A minibinder against a helical patch of Legionella enamine/imine deaminase

A proline set within a helix, its ring closed back onto its own backbone, was the most distinctive residue of the site examined here. It lay on the target, an enamine/imine deaminase from Legionella, amid a mixture of nonpolar and charged side chains.

The target's sequence: MKKLIEVDNVYNYDHLGFTNCVSYNGIIYITGQAGIDAQGNLVDPGIKEQAVKTFENIQTVLKAAGASLADILAMTCFIVDIEKNGPAFFATRAKMMPVNSFTSASIGISKLAMPGLLVEVQCTAALPSKTHL

The starting minibinder, 93 residues long: SKSYKKNYREAAEVLRGAAAYLKSKGKIESAEEFVEIEGEGLRSIYMLASTKEEFAELMRDFFLEVAEDYEKKGADMSAFRKATNELYEKMTS

The two are predicted to dock like this:
């Protein structure tokens, strides 16, 4: 059954007609995350800081679903000016993600949906089985 | 393959030198992890650049950013900066 998962401490998209996290049939679907705080403010003009915050936001969303970054199956990365911003983004991702644990596409684009955004990442993840401890 | 593949390998050696140094000074716990992480950035530059000059510029800018990050953590990156600038000059002269 499709389940809407409430997520605290990330920006809330309800006023735009969509939500941060949905699960169905063992898969977690995560709204594209970016370098913004829970109030919707850009955390920094720089790509490294935005990339770190993007993955922290993804981690926060995954935690609400009982998952972690290790459960990510696939991600699509949208990068403004990828020649300039790609290297630091990919190094940051390599630091924050388990090695060789996910599938990926990375796309250079001209603009994201908020002024100053340099990167957005949309993920799916595996929903872990509940521990029967 | 690209005509500057040798220069990519030289840049990777500069990263390995930095990793060994930083490990020896206790600034990182794993030289292999440093090379893996920063090597992803360098590999993306090799894939994205279309000319030797563009590769040199992107590589220099990325390595100088890496140097700045580790200097903020108290590391002496002067040798890494020197090696980076020497490789850049070699490619663009």
């Amino acid at each position: 059954m499709k389940k809407l998962i409430e997520v605290d401490n990330v920006y809330n998209y309800d006023h735009l007609g969509f939500t941060n996290c949905v699960s169905y049939n063992g898969i977690i679907y995560i709204t594209g995350q970016a370098g913004i705080d829970a109030q919707g403010n850009l955390v920094d003009p720089g790509i490294k800081e935005q990339a770190v915050k993007t993955f922290e936001n993804i981690q926060t969303v995954l935690k609400a679903a009982g998952a972690s970054l290790a459960d990510i199956l696939a991600m699509t990365c949208f990068i403004v000016d990828i020649e300039k911003n790609g290297p630091a983004f990919f190094a940051t991702r390599a630091k924050m993600m388990p090695v060789n644990s996910f599938t990926s596409a990375s796309i250079g684009i001209s603009k994201l949906a908020m002024p100053g955004l340099l990167v957005e990442v949309q993920c799916t993840a595996a929903l872990p089985s509940k521990t029967h401890l | 393959s690209k005509s500057y593949k040798k220069n990519y390998r030289e840049a990777a050696e500069v990263l390995r030198g930095a990793a060994a140094y930083l490990k020896s000074k206790g600034k990182i716990e794993s030289a292999e992890e440093f090379v893996e992480i920063e090597g992803e950035g360098l590999r993306s530059i090799y894939m994205l650049a279309s000319t030797k000059e563009e590769f040199a510029e992107l590589m220099r800018d990325f390595f100088l950013e890496v140097a700045e990050d580790y200097e903020k953590k108290g590391a002496d990156m002067s040798a890494f900066r020197k090696a980076t600038n020497e490789l850049y000059e070699k490619m663009t002269s």

Each round made one swap in the best binder so far, called the running best. All structures and outcomes were computed, by predicting each complex and assessing its interface, and none was measured.

The first round tried Ser44→Leu in the binder's second helix, and predicted binding moved downward. Neither the start nor the variant could be placed reliably on the target, so no contact could explain the decline. The start remained the running best.

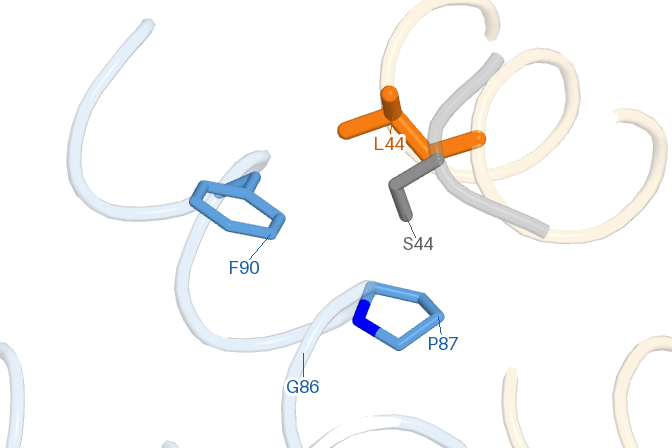
Ser44→Leu, with the old side chain in gray, the new one in orange and the target's Gly86, Pro87 and Phe90 in blue. Dashes in these pictures mark polar contacts in a single prediction; the text counts only contacts that most of the models share.

In comparison to the running best, the binder carrying Ser44→Thr showed a loss of predicted affinity. Its placement was again uncertain. Both replacements were larger than serine, which may indicate limited room, and Ser44 stayed.

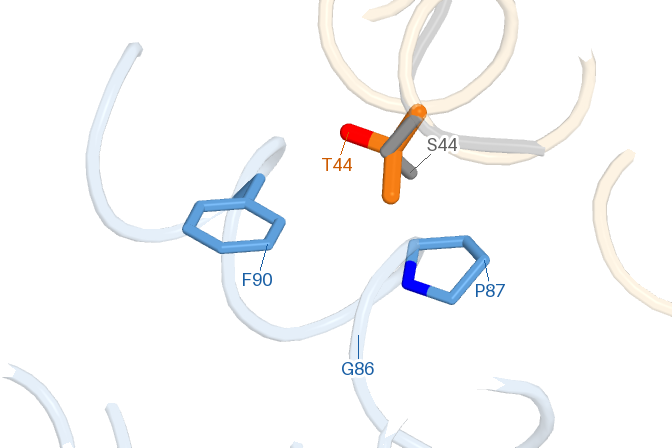
Ser44→Thr beside the target's Gly86, Pro87 and Phe90.

The Glu40→Ala variant, altered one turn earlier on that helix, was predicted to bind tighter than the running best. The binder now took up a credible position, with Ala40 just brushing the target's Phe90, Ala91 and Ala94. A carboxylate is costly to strip of water, so a methyl group probably suited this nonpolar surface better. Ala40 was carried forward.

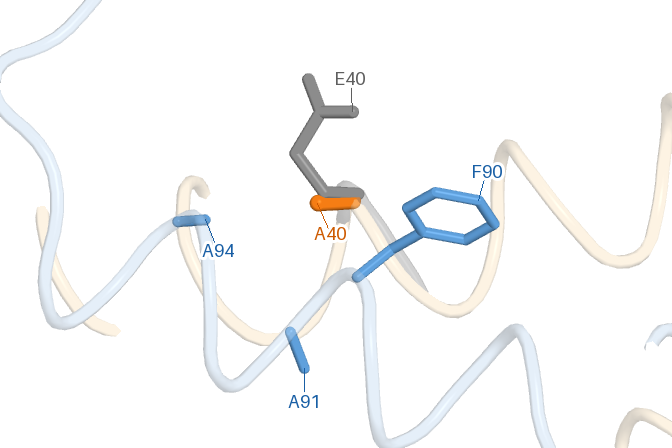
Glu40→Ala with the target's Phe90, Ala91 and Ala94.

For Glu65→Ser, in the binder's third helix, predicted binding moved in no clear direction. The glutamate had only grazed the target's Ile47, Lys48 and Ala88, and the serine made no lasting contact. Those glancing contacts apparently contributed little, and the swap was not kept.

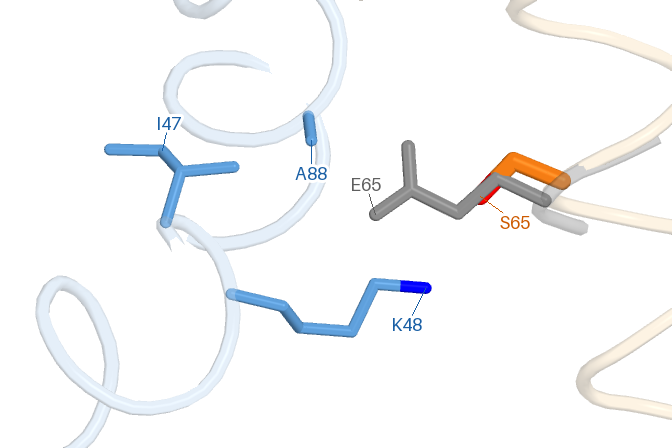
Glu65→Ser with the target's Ile47, Lys48 and Ala88.

Relative to the running best, the binder with Leu48→Phe in its second helix lost predicted affinity. Leucine had rested against the target's Ile82, while phenylalanine reached both Ile82 and Phe90. The added contact did not explain the loss, though a rigid ring may have been harder to accommodate. Leu48 was retained.

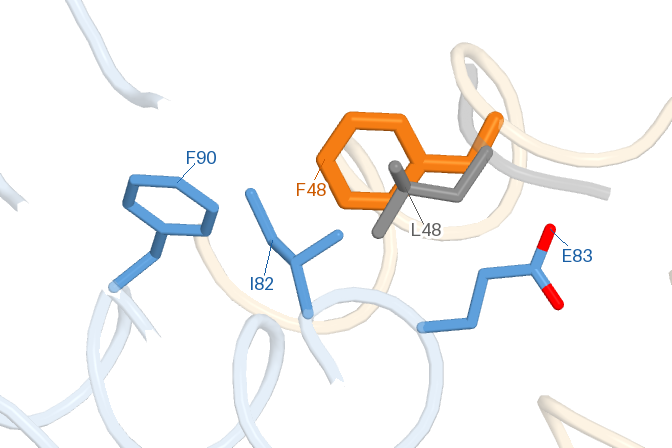
Leu48→Phe near the target's Ile82, Glu83 and Phe90.

Set against the running best, the Asp69→Tyr variant was expected to bind more weakly. From the third helix, the aspartate had lain against the target's Lys48 and formed a salt bridge with it. With tyrosine, the binder had no dependable placement. A neutral ring cannot replace a charge pair, which was the likely cost, and Asp69 stayed.

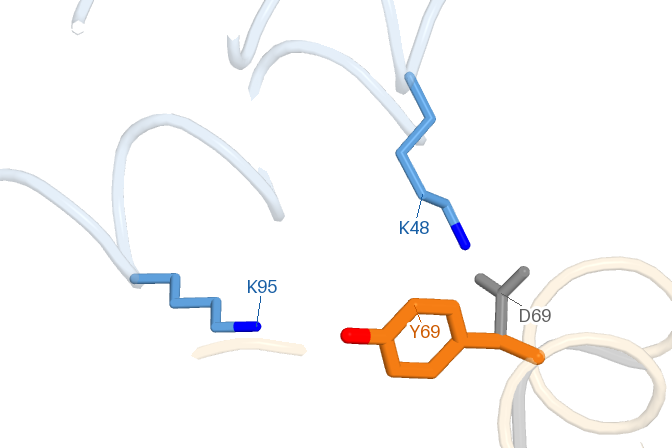
Asp69→Tyr, with the variant laid onto the earlier design's pose beside the target's Lys48 and Lys95.

With Ile37→Arg, in the second helix, predicted binding went sharply downward. Isoleucine had nestled against the target's Ala91 and Lys95, whereas the arginine variant could not be positioned with confidence. The swap plausibly gave up a nonpolar fit while bringing a positive charge toward the lysine. It was set aside.

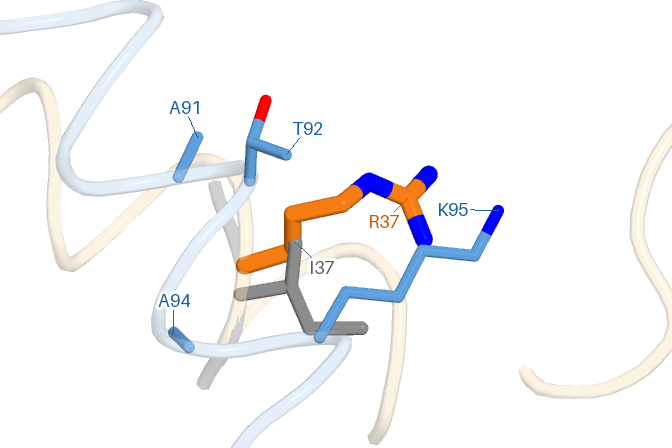
Ile37→Arg with the target's Ala91, Thr92, Ala94 and Lys95.

Compared with the running best, the binder carrying Glu54→Arg showed a gain in predicted affinity. This third-helix glutamate had sat close to the target's Glu83, negative beside negative, and arginine formed a salt bridge with that same residue. The reversal appeared to turn repulsion into attraction. Arg54 joined Ala40 in the running best.

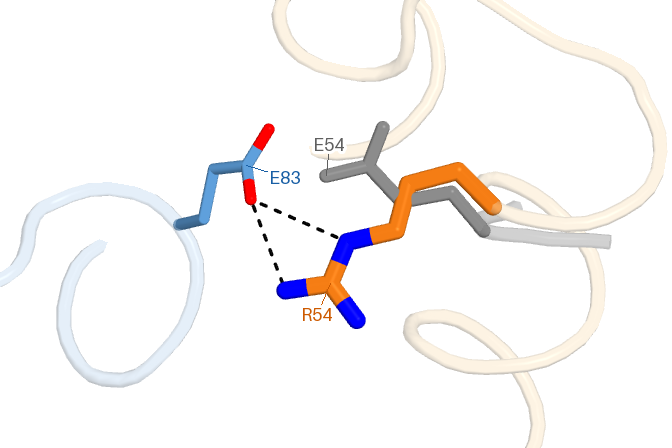
Glu54→Arg beside the target's Glu83.

The Leu58→His variant, changed one turn farther along, was predicted to bind far more weakly than the running best. Both side chains lay against the target's Glu83, so the contacts alone did not account for the drop. Perhaps leucine suited the nonpolar stem of the glutamate, or the binder's own core, better than a polar ring did. Leu58 remained.

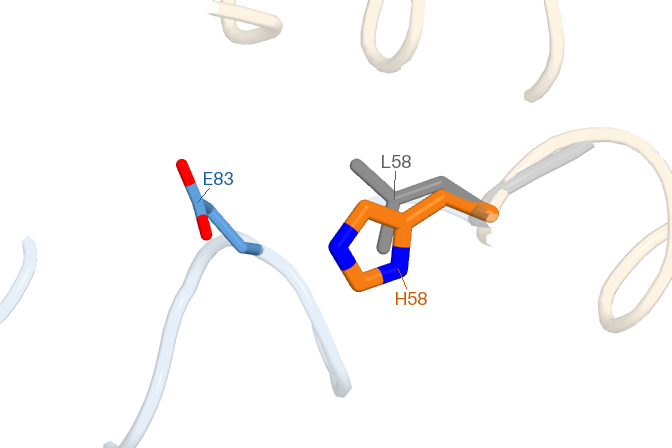
Leu58→His beside the target's Glu83.

For Ile45→Tyr, in the second helix, the direction of predicted binding was steeply downward. Isoleucine had leaned on the target's helical proline, Pro87, but the tyrosine variant had no trustworthy position. A proline ring yields very little, and the bulky phenol probably found no room beside it. The swap was dropped.

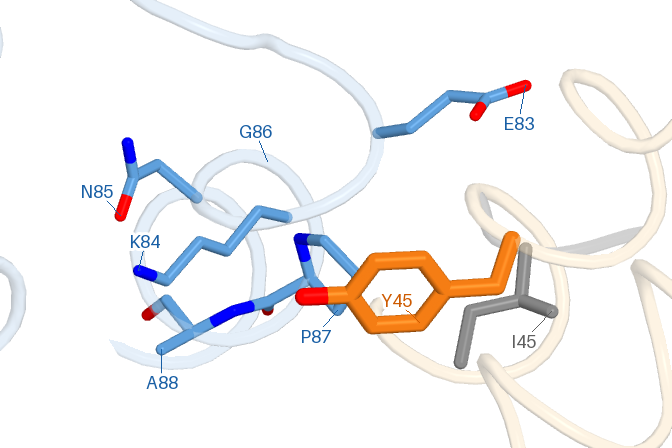
Ile45→Tyr, with the variant laid onto the earlier design's pose along the target's Glu83 to Ala88.

Against the same running best, the binder carrying Ile45→Ala gained predicted affinity. Alanine only skimmed the target's Pro87, where isoleucine had made fuller contact, and the binder's Phe62 newly settled against the target's Ala88. Taken with the tyrosine result, this suggested that a small side chain here let neighboring parts of the interface close up. Ala45 was carried forward with Ala40 and Arg54.

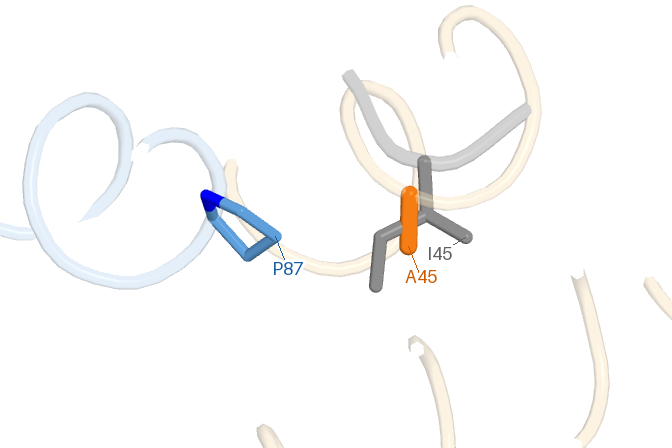
Ile45→Ala next to the target's Pro87.

The Ile37→Leu variant was computed to bind far more weakly than the running best. Leucine kept the contact with the target's Lys95 but met Ala94 in place of Ala91. Elsewhere, the binder's Glu38 gained a salt bridge to that lysine, its Lys73 was no longer near it, and its Arg54 pressed against the target's Glu83. These seemingly helpful shifts did not explain the loss. Since arginine had also fared poorly, the particular shape of isoleucine, branched close to the backbone, may have mattered. Ile37 stayed.

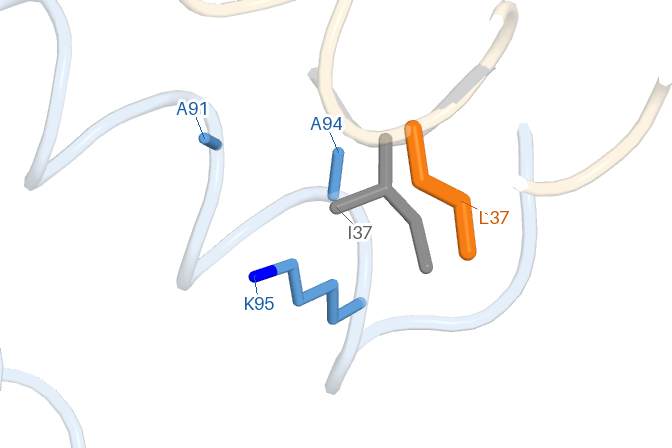
Ile37→Leu with the target's Ala91, Ala94 and Lys95.

With Phe62→Tyr, in the third helix, predicted binding turned downward. Phenylalanine had covered the target's Pro87, Ala88 and Ala91, and tyrosine lost the contact with Ala91. The added hydroxyl was probably ill suited to this nonpolar patch. The binder's Lys73 no longer lay near the like charge of the target's Lys95, but any relief was evidently insufficient, and Phe62 was retained.

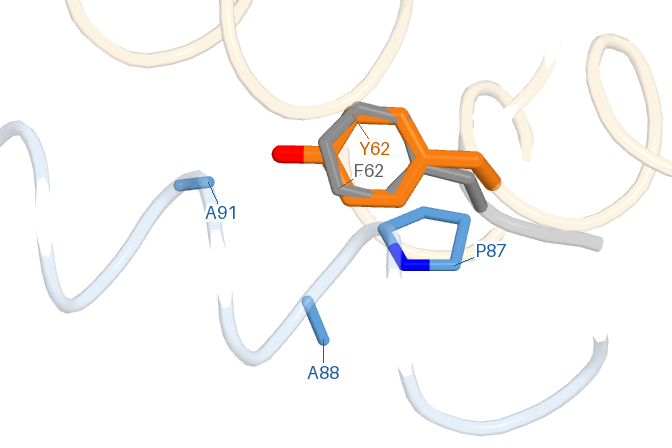
Phe62→Tyr with the target's Pro87, Ala88 and Ala91.

In comparison to the running best, the binder with Arg54→Glu showed a loss of predicted affinity. The salt bridge to the target's Glu83 gave way to the original meeting of negative charges. This supported the electrostatic reading of the position, now with Ala45 present, and Arg54 stayed.

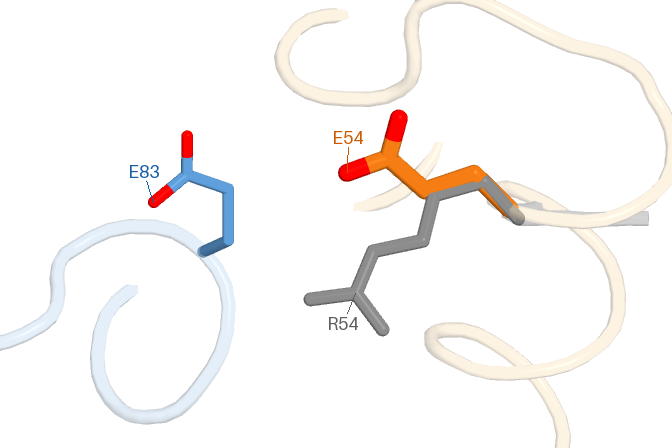
Arg54→Glu beside the target's Glu83.

The Gly41→Tyr variant, altered in the second helix, was expected to bind much more weakly than the running best. Glycine had scarcely reached the target's Pro87 and Ala91, while tyrosine pressed on both and on Ala88. The binder's Ala45 and Leu48 also came to rest on that proline, with Leu48 reaching the target's Gly86 too. However, the binder's Ile37 lost the target's Ala91, and its Leu48 and Leu58 both lost the target's Glu83. The ring seemed to act as a wedge, making local contacts while displacing those on either side. Gly41 was kept.

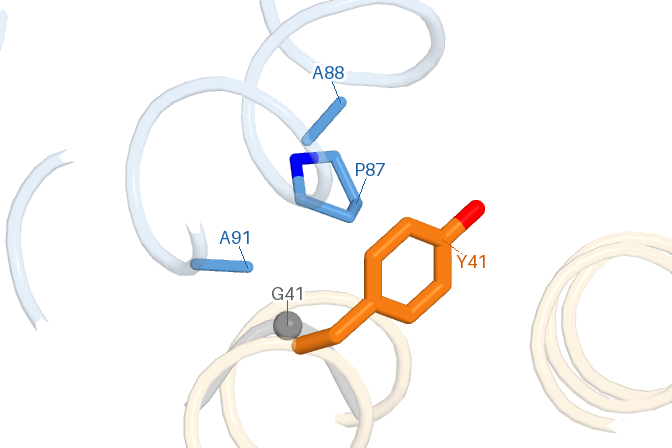
Gly41→Tyr with the target's Pro87, Ala88 and Ala91.

For Glu36→Arg, also in the second helix, predicted binding moved upward. Glutamate had made no persistent contact, whereas arginine hydrogen-bonded to the backbone of the target's Ala94 and lay against Val99 in a target loop. Its long stem and hydrogen-donating tip probably allowed it to use a surface that glutamate could not. Arg36 was adopted.

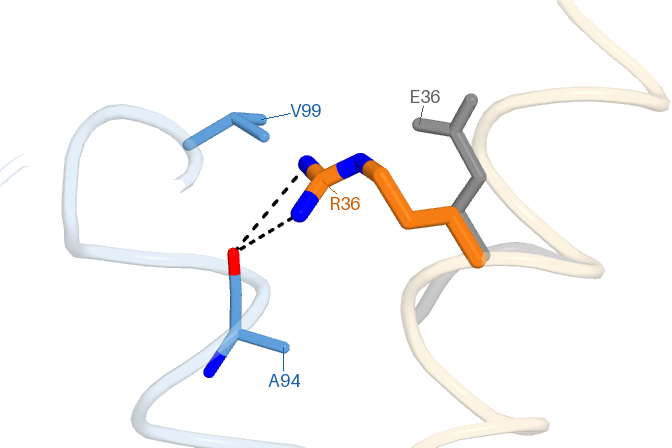
Glu36→Arg with the target's Ala94 and Val99.

The best design overall carried Glu36→Arg + Glu40→Ala + Ile45→Ala + Glu54→Arg. It was predicted to bind far better than the start, and its interface was modelled with confidence.

Its sequence: SKSYKKNYREAAEVLRGAAAYLKSKGKIESAEEFVRIEGAGLRSAYMLASTKERFAELMRDFFLEVAEDYEKKGADMSAFRKATNELYEKMTS

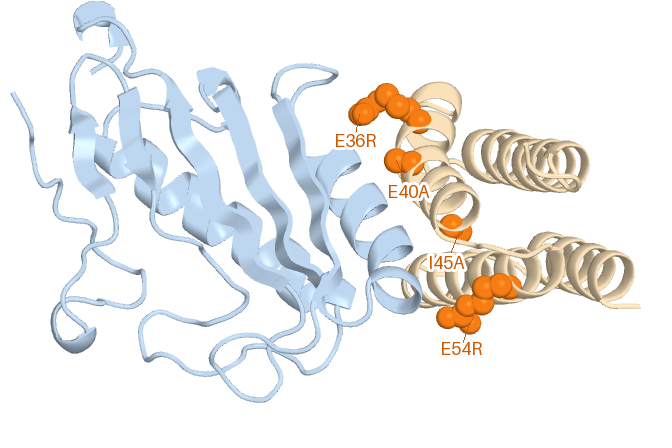
The whole final complex, with the target in pale blue, the binder in pale orange and the side chains that differ from the start as orange spheres.

At the center of this site, the predictions favored closely fitted nonpolar side chains: the binder's Phe62 over the target's Pro87, Ala88 and Ala91, its Ile37 against the target's Ala91 and Lys95, its Leu48 against the target's Ile82 and Glu83, and its Leu58 along that same glutamate. Between these, they favored small binder residues, namely Ala40, Gly41, Ser44 and Ala45, facing the target helix around Pro87 and Phe90. At the edges they favored complementary polar groups, with the binder's Arg54 paired to the target's Glu83, its Asp69 to the target's Lys48, and its Arg36 reaching the target's Ala94 backbone and Val99.

The features to avoid in the binder, according to the same predictions, were acidic side chains at positions 40 and 54, added bulk at 41, 44, 45 and 48, more polar groups at 37, 58 and 62, and loss of the charge pair at 69. Even the exchange of Ile37 for its isomer leucine was strongly disfavored. Throughout, matching shape and charge appeared to matter more than simply touching more of the target.